Biochemist: The target is a STAS/SEC14 domain-containing protein from Gammaproteobacteria, and the binder is a nanobody. Residues are numbered sequentially along each chain, not by an antibody scheme.
Target sequence: MEIHQISFAKISVLRKDLAEITVYNGADIDLNMVDEIHHYLSSIFSDSFSLLINKTNAYSTQLDALIQFGTLTAIDKIAIFAPNKLAKMSAEFSASIPSSTDLNIEVFTDRDEALAWLI
Starting nanobody sequence: QVQLQESGGGLVQAGGSLRLSCAASAAISSFAILGWYRQAPGKERAAAAAAFSNGVIAAADSVKGRFTISRDNAKNTVYLQMNSLKPEDTAVYYCAAFRRRDDPGWYWGQGTQVTVSS

Modelled complex:
């Protein structure tokens, strides 16, 4: 399992077409940060890929960054792992914006369920 | 080819209001995202407000409560109501639309200048 750390997140490559992203506590994700993640993932995946967003930490996302995620055509699926009710409520609100662009996003409170859905 | 045309820009005093319009050559119901972006002098273009096909509306923190995006599907027109304008709102405002299917991608207008004087 390959792990890549950047200033605001840890990226773990789980499969040839799947990465887990854990954003650090207190981050405010902007457009440049999304571009940084997208550039890295595009450098390691040759085709479309899926994401597991590990929402164990509290962070925020700016409007431009949410829109950018919703328009990335290389992303097949996004599962959000939100291990508690507060994280789940936050994740479902954020996911409502990207899902309007037909991006396939689901929120899970169990990491194994999220991983099974990403097959 | 989808075309977007902005109108309603101009010069306004701080505290004033403007309403921008964006006419589309295709049905606006076909777009996943309808938005207003702005580019201030020396800055990168940034989203000010967006409307999504599921009915969600969002605005950047800098304009929340002051700017409201709306649409009229029958007229194929998107609006930006800008209230309580500030000098820092001075920018070129662009109408933008994103379609995920049927000729996918971003479509942009040519922009309309908004200048807010103190």
């Amino acid at each position: 399992m390959e792990i890549h750390q950047i200033s605001f997140a840890k990226i773990s490559v789980l499969r040839k077409d799947l990465a887990e992203i854990t954003v650090y506590n207190g981050a405010d994700i902007d457009l440049n940060m999304v571009d940084e993640i997208h550039h890295y993932l595009s450098s390691i995946f040759s085709d479309s890929f899926s994401l597991l967003i590990n929402k164990t930490n509290a962070y925020s996302t700016q409007l431009d960054a949410l829109i950018q995620f919703g328009t990335l055509t290389a992303i097949d699926k996004i599962a959000i792992f939100a291990p508690n009710k507060l994280a789940k409520m936050s994740a479902e609100f954020s996911a409502s914006i990207p899902s309007s662009t037909d991006l396939n996003i689901e929120v899970f409170t169990d990491r194994d369920e999220a991983l099974a859905w990403l097959i | 080819q989808v075309q977007l045309q902005e109108s309603g820009g101009g010069l306004v005093q701080a505290g004033g209001s403007l309403r921008l319009s964006c006419a589309a050559s295709a049905a606006i119901s076909s777009f996943a995202i309808l938005g207003w972006y702005r580019q201030a002098p020396g800055k990168e273009r940034a989203a000010a407000a967006a409307a999504f096909s599921n009915g969600v509306i969002a605005a950047a923190d800098s304009v929340k409560g002051r700017f409201t995006i709306s649409r009229d599907n029958a007229k194929n027109t998107v609006y930006l109501q800008m209230n309580s304008l500030k000098p820092e709102d001075t920018a070129v405002y662009y109408c933008a639309a994103f379609r995920r299917r049927d000729d996918p991608g971003w479509y942009w207008g040519q922009g309309t200048q908004v200048t807010v004087s103190s």
The structures and outcomes we discuss are all computed; no experiment has tested any of them. First mutant: R101H, in the binder's third loop, CDR3. Does the binder become less sticky toward the target?

Structural biologist: No, it is predicted to become much stickier, so R101H is carried forward. Arg101 forms a salt bridge with the target's Asp102, and His101 keeps a hydrogen bond to that same residue. The neighbouring Arg100 changes too: it gains a hydrogen bond to the backbone of the target's Leu72 and packing against Leu103, while losing a hydrogen bond to the Thr101 side chain. Phe52 no longer packs against Ser100. Perhaps the smaller His leaves Arg100 freer to engage the target, though these contacts alone don't explain so large a gain.

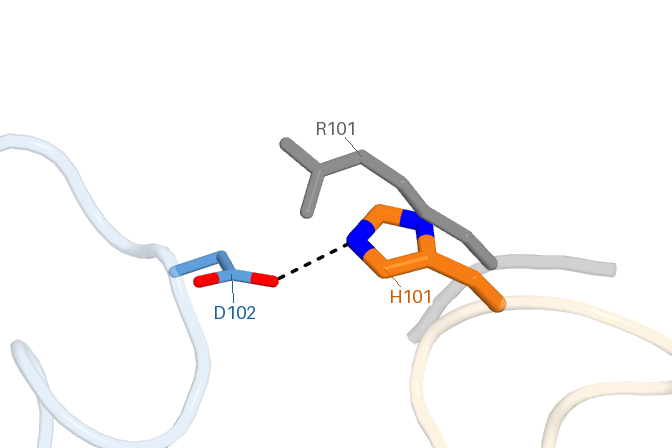
Close-up of R101H, with the old side chain in gray, the new one in orange and the target's Asp102 in blue. Only one of the repeated predictions is pictured each time, with dashes for its possible hydrogen bonds; some don't hold up in repeat predictions, and the text doesn't count them.

Biochemist: Next, S53T + A58I + H101R on the best design so far. Positions 53 and 58 are in CDR2, and the third replacement puts Arg back at 101. Which way does affinity shift?

Structural biologist: Downward, and the predicted drop is large. Ser53 hydrogen-bonds to the backbone of the target's Ser100; Thr53 has no lasting contact. Ile58 does pack against Leu63 and Ile97, where Ala58 only grazes Leu63. Arg101 makes just slight contact with the target's Asp102, in place of His101's hydrogen bond. H101R by itself would simply restore the starting design, already predicted to be far weaker, so the shares of the other two replacements can't be separated. The best design so far stays as it was.

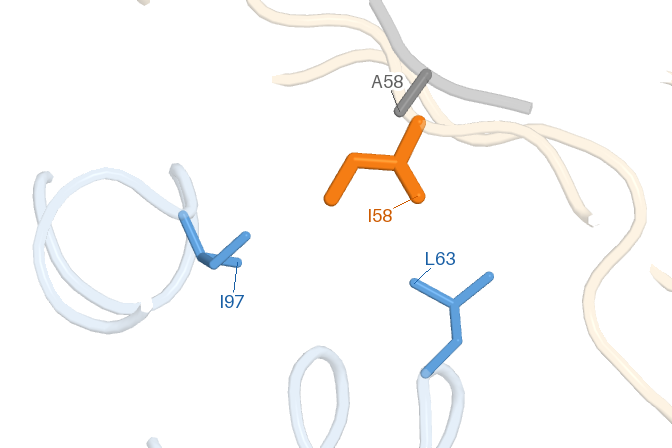
Close-up of A58I, with the old binder laid onto the new pose and the target's Leu63 and Ile97 shown.

Biochemist: Now A58I alone, in CDR2. Does it damage binding to the target?

Structural biologist: It does; binding is predicted to suffer badly. Ala58 has only a light touch on the target's Leu63. With Ile58 the model no longer places the binder reliably, so the new contacts can't be read. Ile is greasy, like Leu63, but it is also much bulkier than Ala, and that extra size is probably hard to accommodate here. Ala58 stays.

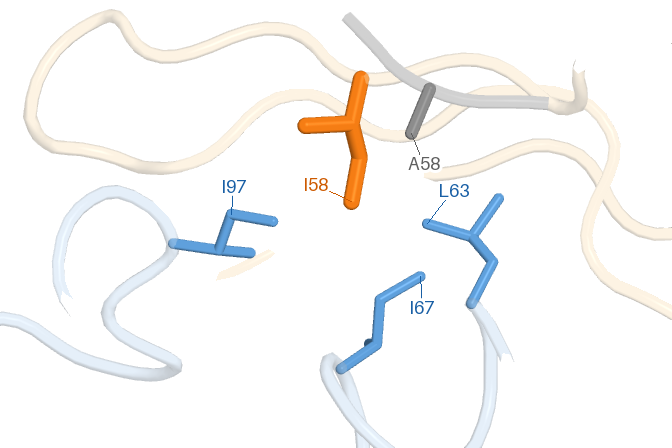
Close-up of A58I, with the target's Leu63, Ile67 and Ile97 shown.

Biochemist: The next mutant is S53T + H101R + D102T: one replacement in CDR2 and two neighbours in CDR3, all in the binder. Is the result less sticky?

Structural biologist: Yes, much less sticky, according to the model. Arg101 regains its salt bridge with the target's Asp102, and Arg100 packs against that residue as well, but Arg100 gives up its packing on Leu103. Thr53 makes only passing contact with Ser100, where Ser53 has a hydrogen bond to the backbone. The binder's own residue 102 has no lasting target contact as either Asp or Thr. Again, H101R alone would bring back the weaker starting arrangement, so the salt bridge evidently doesn't make up the difference. The effects of S53T and D102T remain unknown, and none of the three is kept.

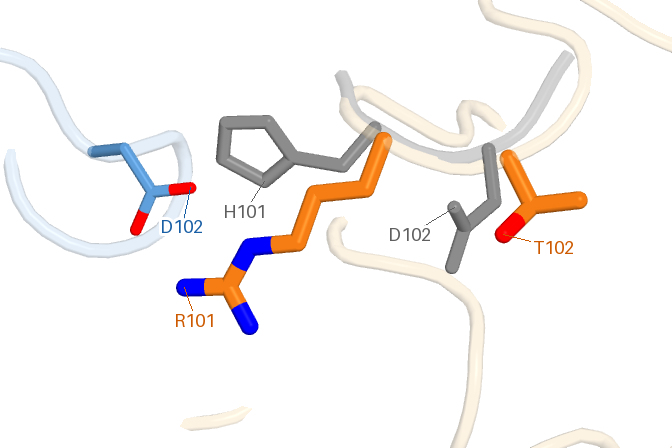
Close-up of H101R and D102T, with the target's Asp102 shown.

Biochemist: Consider A32V + A50V + R100L, with one replacement in each of the three loops. Predict the direction for affinity.

Structural biologist: Downward again, by a large predicted margin. In the best design so far, Ala32 packs against the target's Thr101 and Ala50 against Ile67. Arg100 hydrogen-bonds to the backbone of Gly70, Leu72 and Thr101, and packs on Leu103. The model finds no dependable placement for the triple mutant, so none of the replacements has contacts to compare. Leu100 can't make Arg's hydrogen bonds, which may contribute, but the two bulkier Val residues could be equally to blame. All three positions revert.

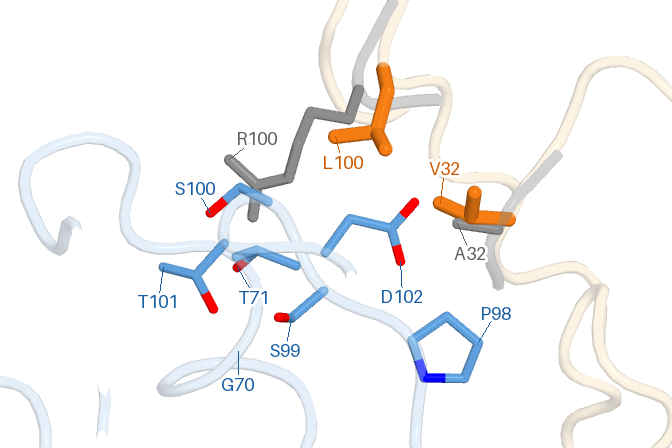
Close-up of R100L and A32V, with target residues Gly70, Thr71 and Pro98 through Asp102 shown.

Biochemist: F98L is next, in CDR3. Does it damage binding to the target?

Structural biologist: It does, severely, by prediction. Phe98 packs against the target's Thr71. Leu98 is also hydrophobic, yet the modelled complex loses its definition and no contact can be assigned to it. Since greasiness is retained, the likelier loss is the flat aromatic ring. Phe98 stays in the best design so far.

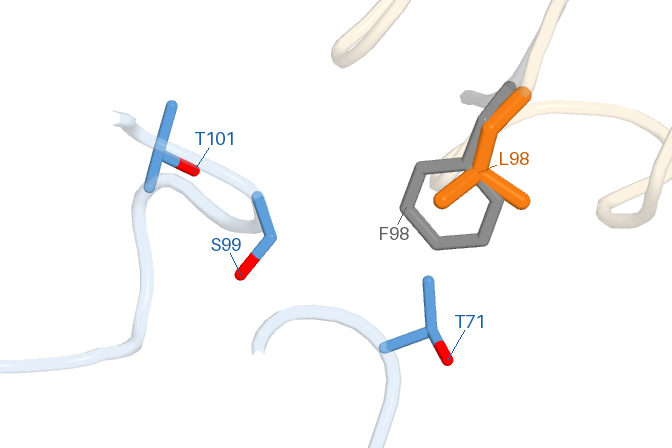
Close-up of F98L, with the target's Thr71, Ser99 and Thr101 shown.

Biochemist: Then N54E, in CDR2. Does the binder become less sticky?

Structural biologist: Yes, it is expected to be less sticky, though the loss is not among the largest. Asn54 hydrogen-bonds to the backbone of the target's Ser96 and packs against Ser100. Glu54 keeps neither contact. Elsewhere, Ala32 and Ile33 lose their packing on Thr101, and Arg100 loses its hydrogen bond to the Leu72 backbone. Glu is longer than Asn and negatively charged, so it probably suits this spot poorly. Asn54 is retained.

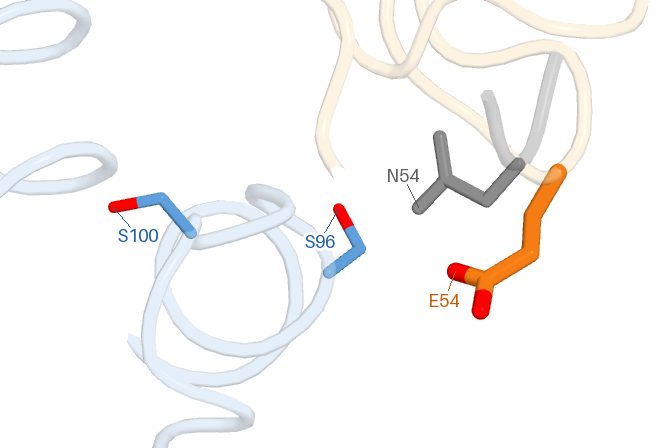
Close-up of N54E, with the target's Ser96 and Ser100 shown.

Biochemist: Now three consecutive CDR3 replacements in the binder, R100G + H101R + D102S. Which way does affinity go?

Structural biologist: Upward; affinity is predicted to rise, and all three replacements are carried forward. Gly100 gives up every contact Arg100 had. Arg101 takes over much of that role: its side chain hydrogen-bonds to the backbone of the target's Leu72 and Ile75, and it packs against Thr101 and Leu103. It no longer pairs with the target's Asp102. Ser102, like the binder's Asp102 before it, has no steady contact. Phe52 now packs on Ser100, and Pro104 on Thr73. Removing the bulky Arg100 may give Arg101 room to reach this loop, but the three replacements come as a set and can't be credited separately.

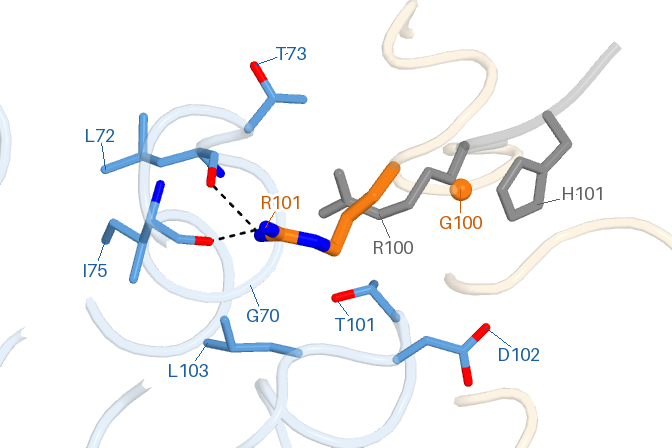
Close-up of H101R and R100G, with the old binder laid onto the new pose and target residues Gly70, Leu72, Thr73, Ile75 and Thr101 through Leu103 shown.

Biochemist: On that new best design, F52Y in CDR2. Is binding damaged?

Structural biologist: It is, in the model's estimate; binding becomes plainly weaker. Phe52 packs against the target's Ile67, Ile97 and Ser100, whereas Tyr52 keeps only Ile97. Ser53 also loses its hydrogen bond to the Ser100 backbone. Arg101 gains packing on Thr71 and a hydrogen bond to the backbone of the target's Asp102, but that doesn't rescue the mutant. Tyr's added hydroxyl is probably unwelcome beside the two Ile residues. Phe52 stays for now.

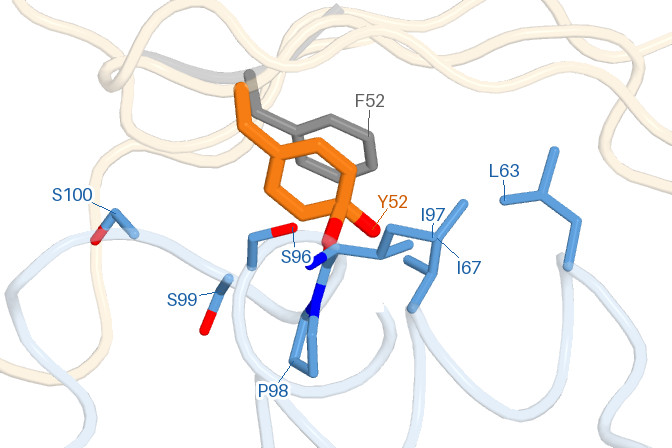
Close-up of F52Y, with the target's Leu63, Ile67 and Ser96 through Ser100 shown.

Biochemist: W106Y, toward the end of CDR3. Less sticky, or not?

Structural biologist: Less sticky, by a clear predicted margin. Trp106 packs against the target's Ile67 and Thr71, and Tyr106 only skims both. Tyr is smaller and carries a polar hydroxyl, and the hydroxyl may be the greater handicap next to Ile67. Trp106 is kept.

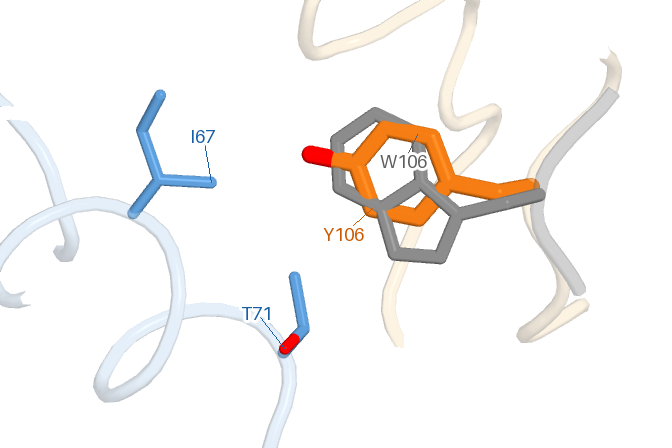
Close-up of W106Y, with the target's Ile67 and Thr71 shown.

Biochemist: Back to position 98 in CDR3, this time with F98D. Predict the direction.

Structural biologist: Downward, with a large expected loss. In the best design so far, Phe98 packs against both Thr71 and Thr101 of the target. With Asp98, the model cannot settle on a reliable complex, so no replacement contacts can be named. Asp has no aromatic ring and adds a negative charge, a poor substitute for a residue that works by packing. Phe98 remains.

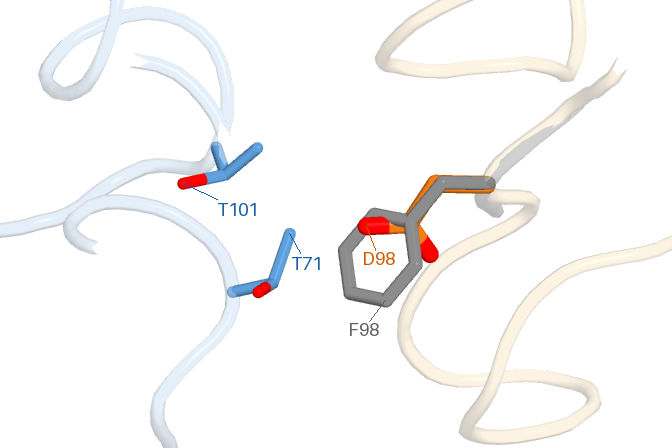
Close-up of F98D, with the variant laid onto the earlier design's pose and the target's Thr71 and Thr101 shown.

Biochemist: Position 106 in CDR3 again, now W106F. Does this replacement damage binding?

Structural biologist: It doesn't; binding is predicted to hold about steady. Phe106 keeps the packing against the target's Thr71 but loses Trp106's contact with Ile67. Phe is smaller than Trp, as Tyr is, but lacks Tyr's hydroxyl. That suggests a nonpolar ring matters more here than the full size of Trp. With no gain to carry forward, the best design so far keeps Trp106.

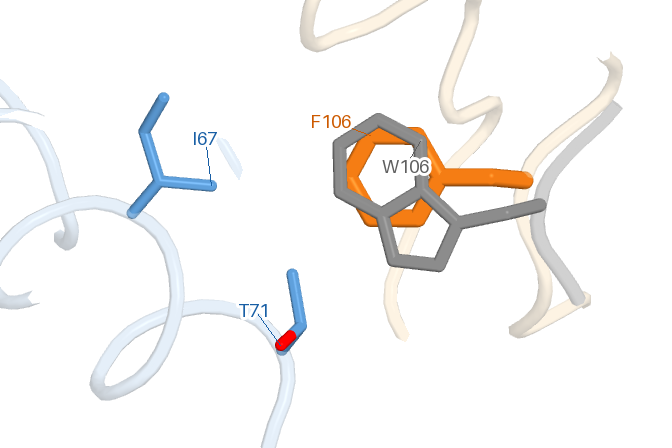
Close-up of W106F, with the target's Ile67 and Thr71 shown.

Biochemist: F52G, in CDR2. Does the binder become less sticky toward the target?

Structural biologist: No, the prediction is that it becomes stickier, and F52G is carried forward. Gly52 has only faint contact with the target's Ile97 and Ser100, so the direct packing of Phe52 is mostly gone. Neighbours make up for it: Ala50 now packs on Ile67, Val56 on Ser96, and Arg101 on Thr71. Removing the large ring may let the surrounding residues settle closer to the target.

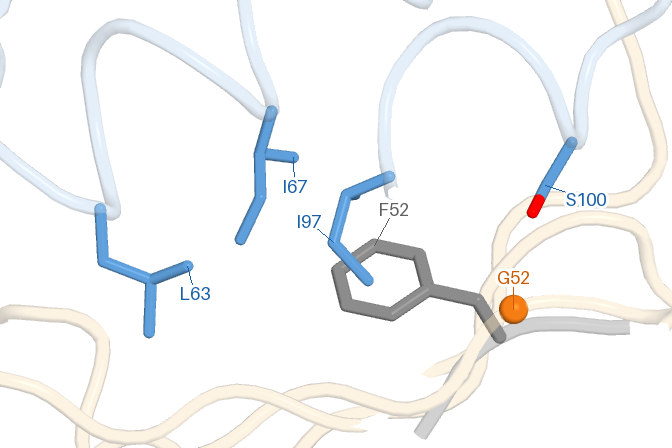
Close-up of F52G, with the target's Leu63, Ile67, Ile97 and Ser100 shown.

Biochemist: The next mutant is A50H + R101N + P104V, with position 50 in CDR2 and the other two in CDR3. Where does affinity go?

Structural biologist: Sharply downward, by prediction. Ala50 packs on the target's Leu63 and Ile67, and Pro104 on Thr73. Arg101 packs against Gly70, Thr71, Thr101 and Leu103, and hydrogen-bonds to the backbone of Leu72 and Ile75. The mutant yields no trustworthy complex to compare. Asn101 is too short to cover the same area as Arg, which may hurt, but nothing here isolates it from the other two. All three are dropped.

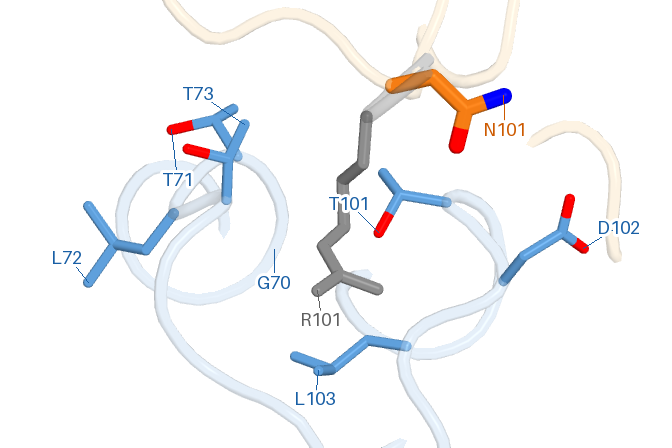
Close-up of R101N, with the variant laid onto the earlier design's pose and target residues Gly70 through Thr73 and Thr101 through Leu103 shown.

Biochemist: What about F98R in CDR3? Is binding damaged?

Structural biologist: It is, and the modelled damage is large. Phe98's packing on the target's Thr71 and Thr101 has no readable successor, because the complex is again poorly defined. Arg is long and positively charged, with no aromatic ring. Leu, Asp and Arg differ widely in charge and size, so the missing ring is the simplest common explanation. Phe98 stays.

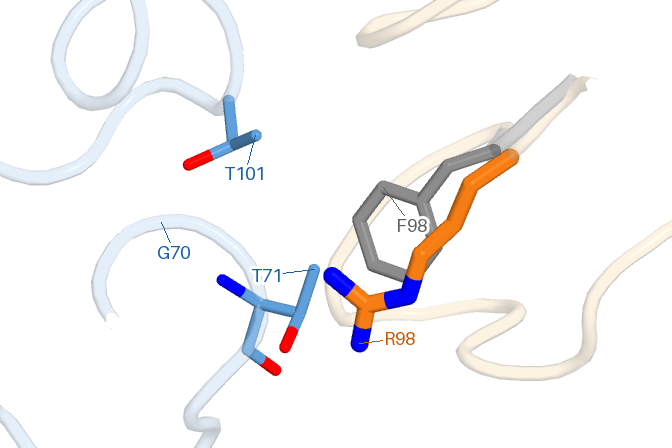
Close-up of F98R, with the variant laid onto the earlier design's pose and the target's Gly70, Thr71 and Thr101 shown.

Biochemist: R101K, also in CDR3, keeps the positive charge. Does it make the binder less sticky?

Structural biologist: Yes, far less sticky in the prediction. Lys101 still hydrogen-bonds to the backbone of the target's Leu72 and Ile75 and packs on Leu103, and it gains Thr73. What disappears is Arg101's packing on Gly70, Thr71 and Thr101. Charge alone is evidently not enough; Arg's broader, flatter end group probably covers this surface better. Arg101 is retained.

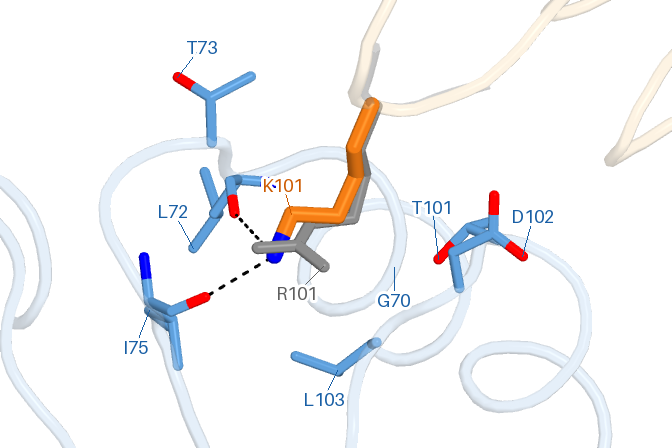
Close-up of R101K, with target residues Gly70, Leu72, Thr73, Ile75 and Thr101 through Leu103 shown.

Biochemist: Now S53G + A58V + F98L, the first two in CDR2 and the last in CDR3. Which direction?

Structural biologist: Downward, with another large predicted loss. Ser53's hydrogen bond to the Ser100 backbone, Ala58's light contact with Leu63 and Ile97, and Phe98's packing on Thr71 and Thr101 all lack a dependable counterpart in the mutant. F98L alone was already predicted to be very harmful in an earlier design, so it may well account for much of this. S53G and A58V can't be judged from this result, and the best design so far is unchanged.

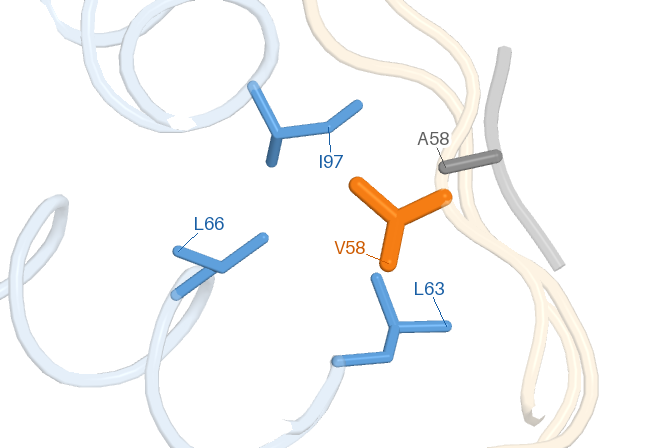
Close-up of A58V, with the variant laid onto the earlier design's pose and the target's Leu63, Leu66 and Ile97 shown.

Biochemist: A51M + G52T + R101T comes next: two neighbours in CDR2 and one residue in CDR3. Does it damage binding?

Structural biologist: It does, heavily, according to the model. Ala51 and Gly52 make only faint contact with the target, at Ile97 and, for Gly52, Ser100 too. Arg101 has far more to lose, with its packing and its two backbone hydrogen bonds. No firm complex emerges for the mutant. Thr101 is too short to replace Arg's reach, a likely contributor, but the two bulkier CDR2 residues may also do harm. None is carried forward.

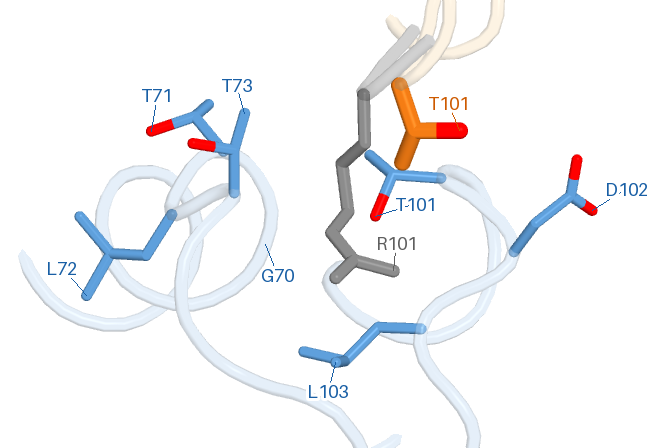
Close-up of R101T, with the variant laid onto the earlier design's pose and target residues Gly70 through Thr73 and Thr101 through Leu103 shown.

Biochemist: And S53R, in CDR2. Is the binder less sticky with it?

Structural biologist: No, about equally sticky, by prediction. Arg53's side chain keeps the hydrogen bond to the backbone of the target's Ser100 and adds a salt bridge with the target's Asp102. Its own backbone also hydrogen-bonds to Ser100. Meanwhile, Arg101 loses its packing on Thr71, which may offset the new charge pairing. S53R is not adopted.

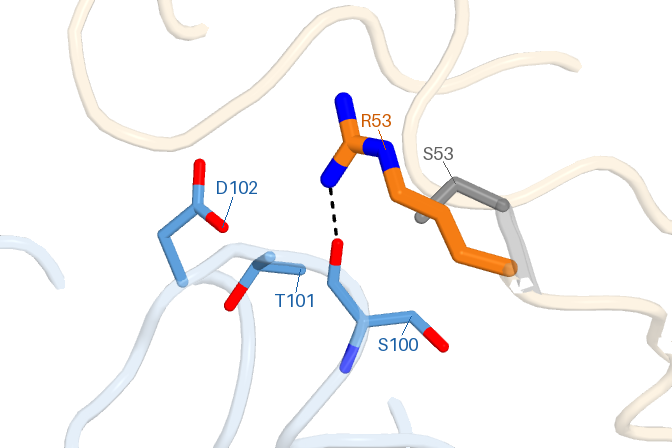
Close-up of S53R, with the target's Ser100, Thr101 and Asp102 shown.

Biochemist: Which design is the overall best, then?

Structural biologist: The one carrying F52G + R100G + D102S relative to the start, with Arg back at position 101. It is predicted to bind far better than the starting design.
Sequence of the overall best design: QVQLQESGGGLVQAGGSLRLSCAASAAISSFAILGWYRQAPGKERAAAAAAGSNGVIAAADSVKGRFTISRDNAKNTVYLQMNSLKPEDTAVYYCAAFRGRSDPGWYWGQGTQVTVSS

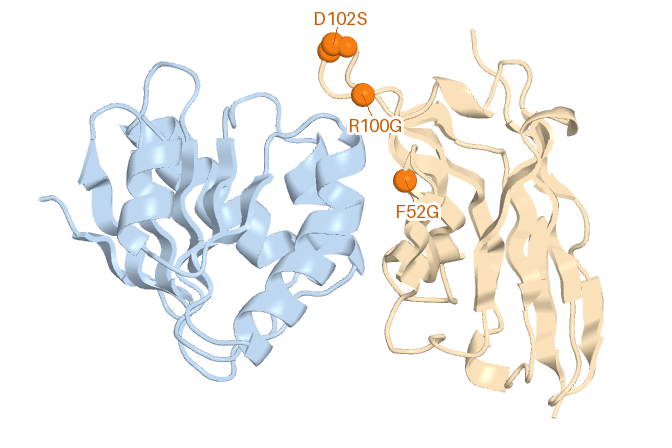
The whole final complex, with the target in pale blue, the binder in pale orange and the side chains that differ from the start as orange spheres.

Biochemist: So what does this target want from a binder?

Structural biologist: The predictions favor an aromatic, nonpolar anchor in CDR3. Phe98 packs on the target's Thr71 and Thr101, and Leu, Asp and Arg all fare far worse there. Position 106 wants a nonpolar ring: Trp and Phe come out about level, while Tyr is weaker.

Position 101 depends on its neighbours. Beside Arg100 and the binder's Asp102, His is much better than Arg. With Gly100 and Ser102, Arg101 spreads over Gly70, Thr71, Thr101 and Leu103 and holds the backbone of Leu72 and Ile75. In that setting Lys is far worse, and Asn and Thr appear only in mutants that fail as a group.

In CDR2, small residues are favored near the target's Leu63, Ile67 and Ile97. Gly52 beats Phe52, which beats Tyr52. Ala58 is best left alone, since Ile58 by itself is very costly. Ala50 packs well as it is; Val and His there were tried only alongside other changes. At 53, Ser and Arg are nearly equivalent, and at 54, Asn is preferred to Glu.

Biochemist: And what should a designer avoid?

Structural biologist: Avoid losing the ring at 98, adding a hydroxyl to the rings at 52 or 106, and adding bulk at 58. Don't assume that a salt bridge with the target's Asp102 will pay off, either: the predictions show one being replaced to advantage at 101, and another bringing no net gain at 53.